# A nanobody against the helical face of a TetR regulator

This site on a TetR family transcriptional regulator from Actinomycetota posed a mixed chemical problem. A binder had to accommodate a tyrosine ring, the polar backbone at a helix end, and a neighbouring surface where acidic and basic side chains lay close together.

Target sequence: MATSPTDRPLGPTRLPPPADPPTGAAVTSERLLQAAHELLHERGGGAVSVSDLCTRAGANVAMVKYCFGSKDGLYDALVERVVGSFQADLAQLDELALPPRATMERHVGGIARNFLRFPYLSSLLNERLRRADPETVARLSEAFALPTRAWHARLLESGAAAGAFRQVDPTFFFFSVIGICEFLFSARSWLEQTFDERLSGDLVERFVAHTTRMVLDGIGPERPDVLGSR

Starting nanobody: QLQLVESGGGLVQAGGSMRLSCAASGSISGYPMGWHRQAPGKQRELVAAINDEDTYYDDSVKGRFTISRDNTKNTVYLQMNSLKVEDTAVYYCARVEHKFIYPIYYWGQGTQVTVSS

Computed backbone of the complex, before any changes:
């Protein structure tokens, strides 16, 4: 029995390339980053030992310590690589010069598909932010949260000026749109074991359509005040 | 400021041996140390690394090269045996300091190793 292309199993993809070309020891460190991505993806964000990382990468603990200082350092670098690709996606959306509603529609779909590609991201980032020193927290914030909220603020302001959106707090929007797009993937056990749904391309497409509608309806123009104006 | 000075390079026949030294102006204790090399027209690559006792070697040099350190002399060594023409490069010593997310590399000036056939 033939299945639709959207029903194919979802497997790990290649790690996005660095924003800048690697120099010095960076070529060696790429094997470790790719191994971490593959193992974390395969295990749905489950525990990955340094031994497993080294075996997959053809490395040993001394290489991890030299390149990243620690497993935490390796995961920080992985997170920065992944969120850097999200920033590149935003820049590409800007290049399209679409109207605000169409831009937001593509953005919401992109967020959902990014959490499908990197299901481990929320777990790694949230765990690290809880215990990292202030400079590490600031660095991760600058890599993802701050530029993303700024991008949201510009799109929301542009859409409000064009009559496409109501006034929306960009801080609350940042948390809302990420939360609504991310939770299905971080709660995959509920989806698969409790609700008996398989994570497939078809399910992802239905989820994207659902969440996009909820977001666009929620930020659309306000309805007239039914209590009157006097 | 920390300075790293490599020595021991030069010309050697294929199949021969050579020992590189890297003297640091400050402590290397507790820091990862490494040897990198850069052949003409290629990017600089990690050859060997050492923490306290753990070592790493690139596959191209495994079994032929040995990295070691003497923390009391603040010196790192690279013993290179069974040298091949492909080992010809400028060899750089590095001390790495991991602060926050980004490593800080302290580099030496490099020493030329030329392996003739």

Nothing was assayed; all structures and effects on binding were computed predictions. Numbering is sequential along each chain, not by an antibody scheme, and every replacement was in the binder.

## Around the target tyrosine

The first design combined Gly34 to Tyr in CDR1 with Ala94 to Tyr and Phe100 to Tyr in CDR3. Both small residues had grazed target Tyr66, while Phe100 lay against target Glu135. The combination was predicted to diminish binding severely. No reliable pose emerged, perhaps because the added rings crowded the target tyrosine.

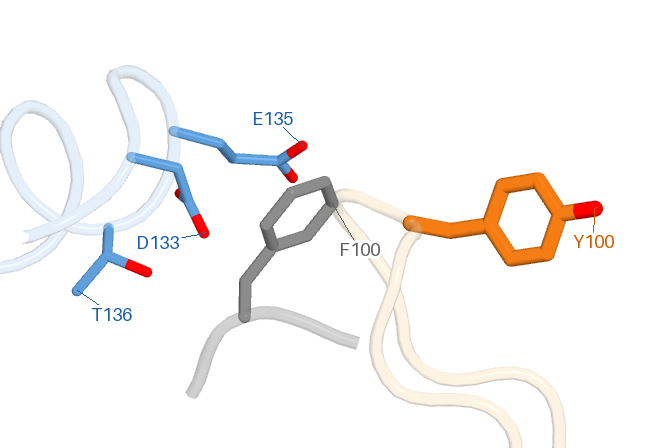
Phe100 to Tyr, overlaid on the earlier pose, with the old side chain gray, the new orange, and target Asp133, Glu135 and Thr136 blue. Throughout, dashed lines are the polar contacts of just the one model drawn; the text goes by what most predictions agree on, which may be fewer bonds.

Next, Asn51 to Ala in CDR2 accompanied His98 to Tyr in CDR3. The asparagine had touched target Ala62 and Lys65; the histidine had hydrogen-bonded to the target backbone at Lys65, Tyr66 and Gly69. Predicted to boost binding, this design became the running best. Tyr98 bonded to the target backbone at Tyr66, Cys67 and Phe68, and binder Asp52 gained a salt bridge to target Lys65, possibly given room by the alanine. Either replacement could have been responsible.

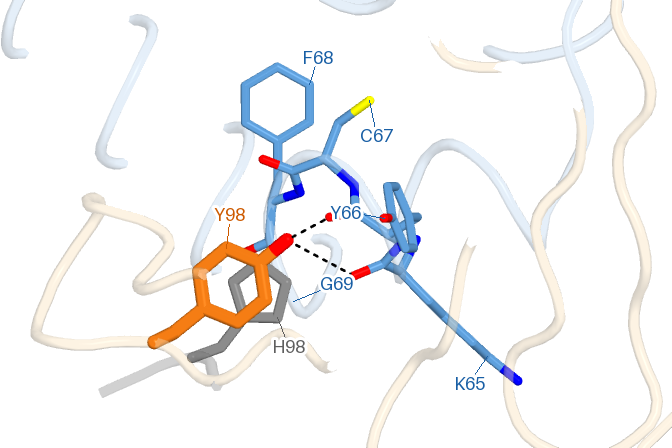
His98 to Tyr beside target Lys65 through Gly69.

## The CDR3 tip and the CDR2 edge

Ile101 to Val shortened a CDR3 side chain resting on target Asp76, Ala77 and Glu80. It was predicted to be tolerated, leaving the running best unchanged. Valine kept the same partners, suggesting that the extra carbon contributed little.

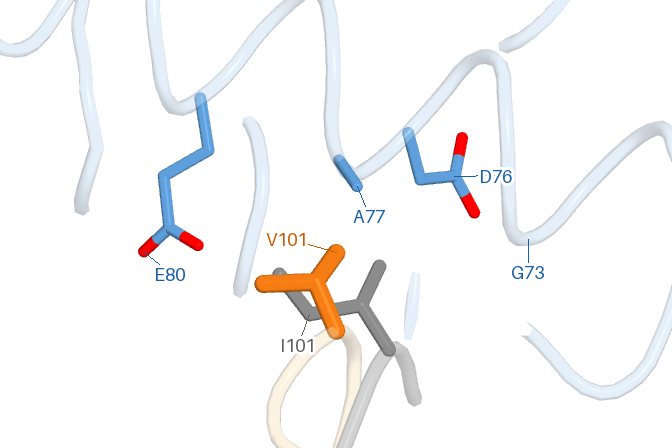
Ile101 to Val near target Asp76, Ala77 and Glu80.

Ala51 to Gln was paired with Phe100 to Asn. In the running best, Ala51 touched target Lys65, and Phe100 lay among target Asp76, Glu80, Thr136, Arg139 and Leu140. The pair was predicted to be highly damaging. The binder could not be placed with confidence, so crowding at 51 and loss of ring packing at 100 remained only possible causes.

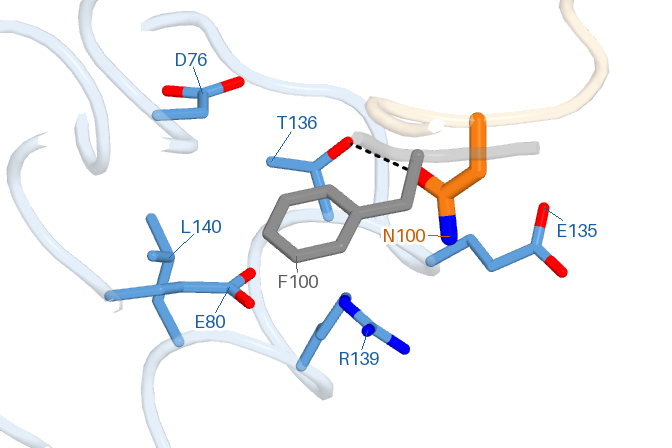
Phe100 to Asn with target Asp76, Glu80, Arg139 and Leu140.

A CDR2 design carried Asp52 to Thr, Asp54 to Glu and Thr55 to Arg. Both aspartates had formed salt bridges with target Lys65, and the Thr55 backbone had bonded to target Asn60. Predicted binding hardly moved, and none was kept. Thr52 lost its bridge, but Glu54 preserved the other, and Arg55 retained the backbone bond, which presumably needed no particular side chain.

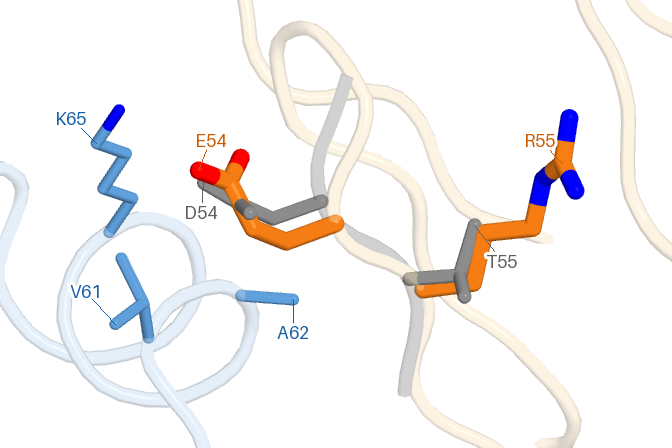
Asp54 to Glu and Thr55 to Arg near target Val61, Ala62 and Lys65.

Ile101 to Gly removed the side chain lying on target Asp76, Ala77 and Glu80. This was predicted to be advantageous and was carried forward. Glycine only skimmed the surface, and Tyr98 lost bonds to the target backbone, but binder Tyr102 now packed against target Glu80, and framework His36 against target Tyr66. A less bulky, more flexible loop may have settled more easily.

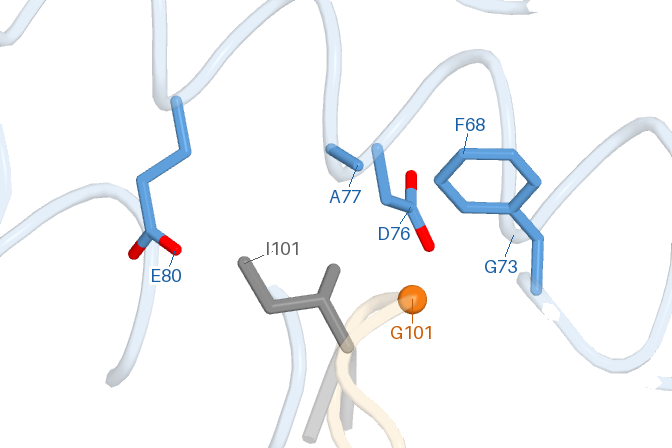
Ile101 to Gly facing target Gly73, Asp76, Ala77 and Glu80.

Phe100 to Trp enlarged the ring among target Asp76, Glu80, Thr136, Arg139 and Leu140. The replacement was predicted to be neutral and was not retained. Tryptophan met the same residues, so either ring apparently served.

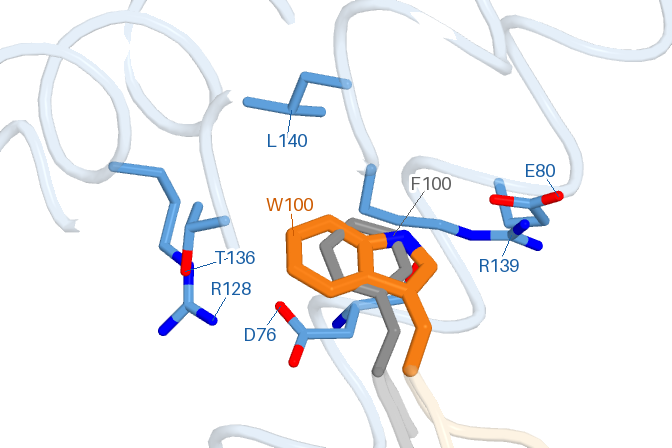
Phe100 to Trp among target Asp76, Glu80, Thr136, Arg139 and Leu140.

## The helix end and its surroundings

Gly34 to Leu added a branched side chain where the binder had just brushed target Tyr66. It was predicted to diminish binding sharply. No dependable pose was found; with just one replacement involved, a lack of room beside the tyrosine seemed likely.

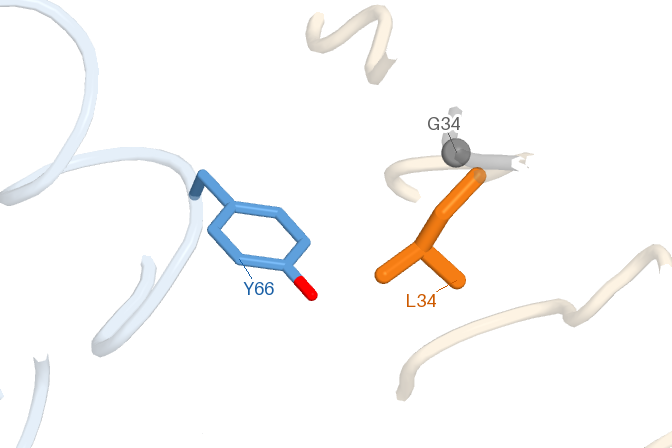
Gly34 to Leu beside target Tyr66.

Tyr56 to Arg in CDR2 came with Tyr98 to Ile. Tyr56 had rested on target Met63, while Tyr98 had covered target Tyr66 through Gly69 and bonded to the backbone of Lys65 and Tyr66. Together they were predicted to be very damaging. Isoleucine, lacking a polar group, lost those bonds, and Arg56 approached the like charge of target Arg31. Both effects may have contributed.

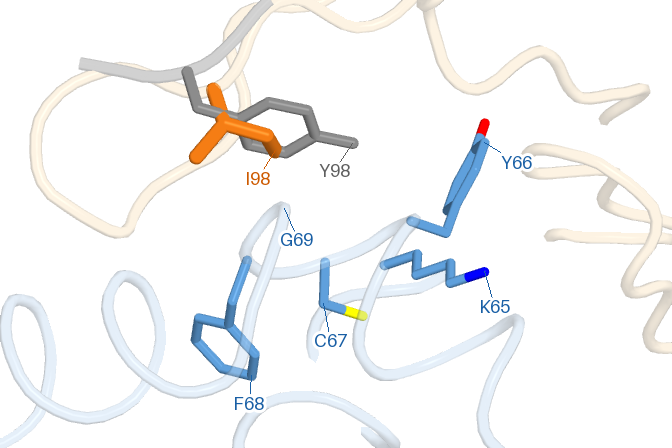
Tyr98 to Ile against target Lys65 through Gly69.

Another design joined Tyr98 to His, Phe100 to Trp and Tyr102 to Arg, all in CDR3. The old rings had met, respectively, the target's helix end, its patch around Leu140, and its Glu80 and Arg139. The set was predicted to boost binding and became the running best. His98 bonded to the target backbone at Lys65, Tyr66, Phe68 and Gly69, and Trp100 packed against target Asp76, Arg139 and Leu140. Arg102 formed a salt bridge with target Glu80, plausibly outweighing repulsion from target Arg139, although no single replacement could be credited.

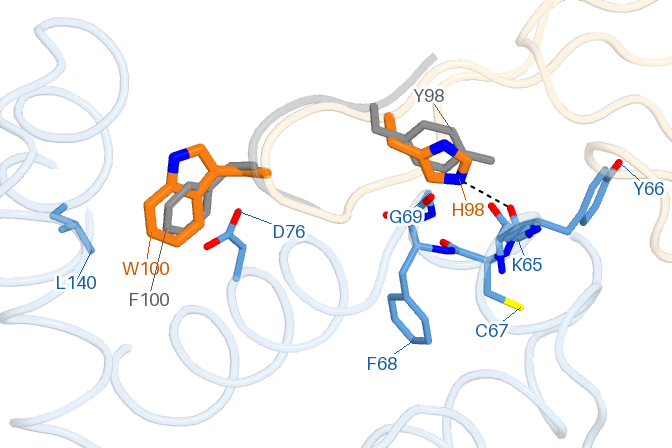
Tyr98 to His and Phe100 to Trp with target Lys65 through Gly69, Asp76 and Leu140.

## The charged flanks

Lys99 to Ser and Trp100 to Phe altered a CDR3 salt bridge to target Glu135 and the ring beside target Leu140. The pair was predicted to be tolerated, and the running best stood. Ser99 hydrogen-bonded to target Arg139, and Phe100 additionally reached target Glu80 and Thr136, perhaps offsetting the lost bridge.

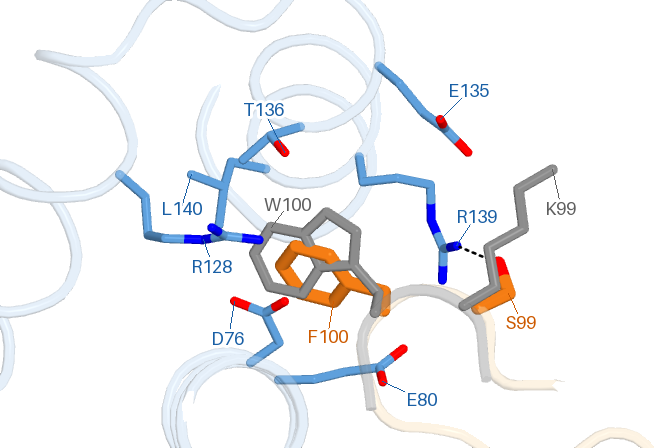
Lys99 to Ser and Trp100 to Phe near target Glu135, Arg139 and Leu140.

Asp54 to Tyr replaced a residue that touched target Val61 and Ala62 and paired with Lys65. Binding was predicted to be about the same, so aspartate stayed. The ring lay against all three, apparently trading charge pairing for packing.

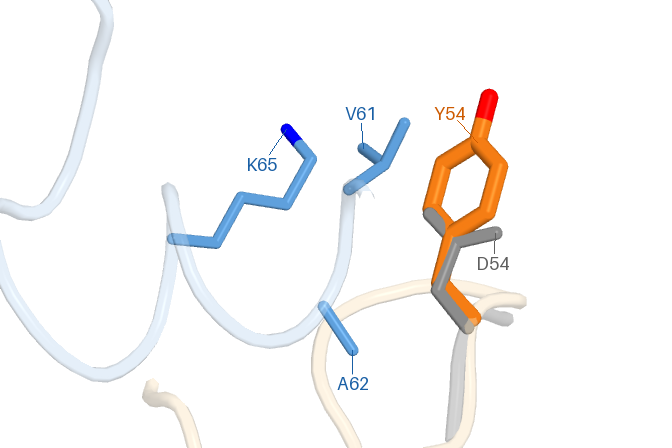
Asp54 to Tyr beside target Val61, Ala62 and Lys65.

Pro32 to Ala in CDR1 was combined with Trp100 to Phe and Arg102 to Gly. The original partners included target Tyr66, Leu140 and Glu80, respectively. This design was predicted to diminish binding. Ala32 still touched the tyrosine, but Phe100 shifted to target Glu135, and Gly102 made no lasting contact. Losing the salt bridge may have loosened the loop.

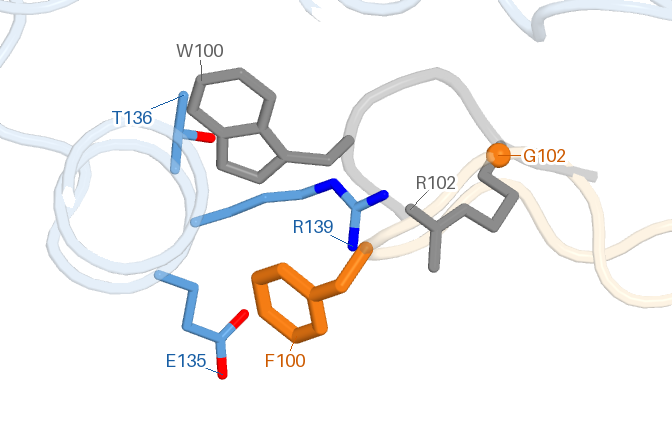
Trp100 to Phe and Arg102 to Gly near target Glu135, Thr136 and Arg139, with the old binder overlaid on the new pose.

Trp100 to Tyr and Arg102 to Lys exchanged the ring on target Asp76, Arg139 and Leu140 and the cation at target Glu80. Predicted to be neutral, they were not adopted. Tyr100 hydrogen-bonded to target Glu135 and Lys102 kept the salt bridge, suggesting that a ring and a positive charge sufficed.

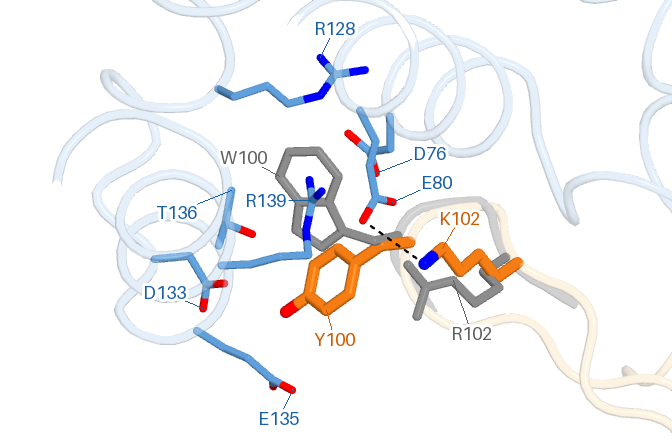
Trp100 to Tyr and Arg102 to Lys with target Asp76, Glu80, Glu135 and Arg139.

Thr55 to Ser, Trp100 to Gln and Arg102 to Leu changed the residue bonded to target Asn60, along with that same ring and cation. The result was predicted to be damaging. Ser55 kept the backbone bond, but Gln100 turned to target Glu135, and Leu102 lay against target Arg139. Lost aromatic packing and lost pairing with target Glu80 were plausible causes.

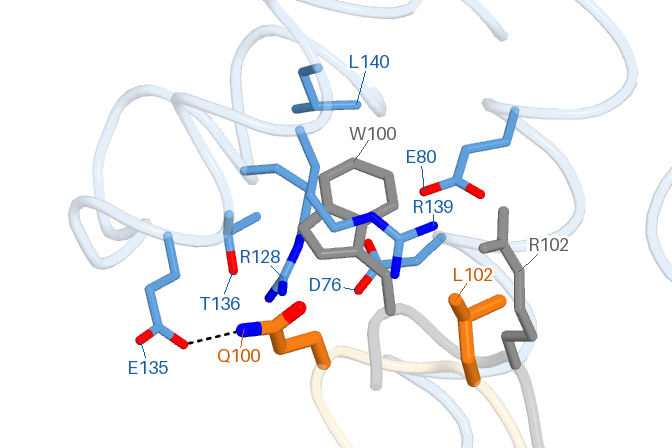
Trp100 to Gln and Arg102 to Leu with target Glu80, Glu135, Arg139 and Leu140.

## The whole interface

The best design overall differed from the start by Asn51 to Ala, Phe100 to Trp, Ile101 to Gly and Tyr102 to Arg, with histidine restored at 98. It was predicted to bind far better than the start, and its modelled interface carried moderate confidence.

Final nanobody: QLQLVESGGGLVQAGGSMRLSCAASGSISGYPMGWHRQAPGKQRELVAAIADEDTYYDDSVKGRFTISRDNTKNTVYLQMNSLKVEDTAVYYCARVEHKWGRPIYYWGQGTQVTVSS

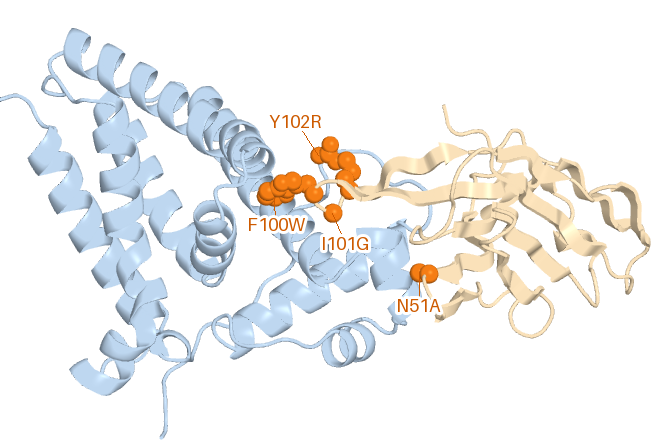
The final complex, with the target pale blue, the binder pale orange and side chains differing from the start as orange spheres.

The predictions favored enclosing target Tyr66 with binder Pro32, His36, Leu46, Ala49, Val96 and Tyr105, while keeping glycine at 34. In CDR3, they favored a hydrogen-bonding ring at 98 for the helix end, an aromatic residue at 100, glycine at 101, and arginine or lysine at 102 for target Glu80. In CDR2, a small residue at 51 accompanied acids facing target Lys65, although either acid could be spared. Bulk at 34 was the clearest thing to avoid. Combined replacements also cautioned against glutamine at 51, arginine at 56, an aliphatic residue at 98, amides at 100, and glycine or leucine at 102.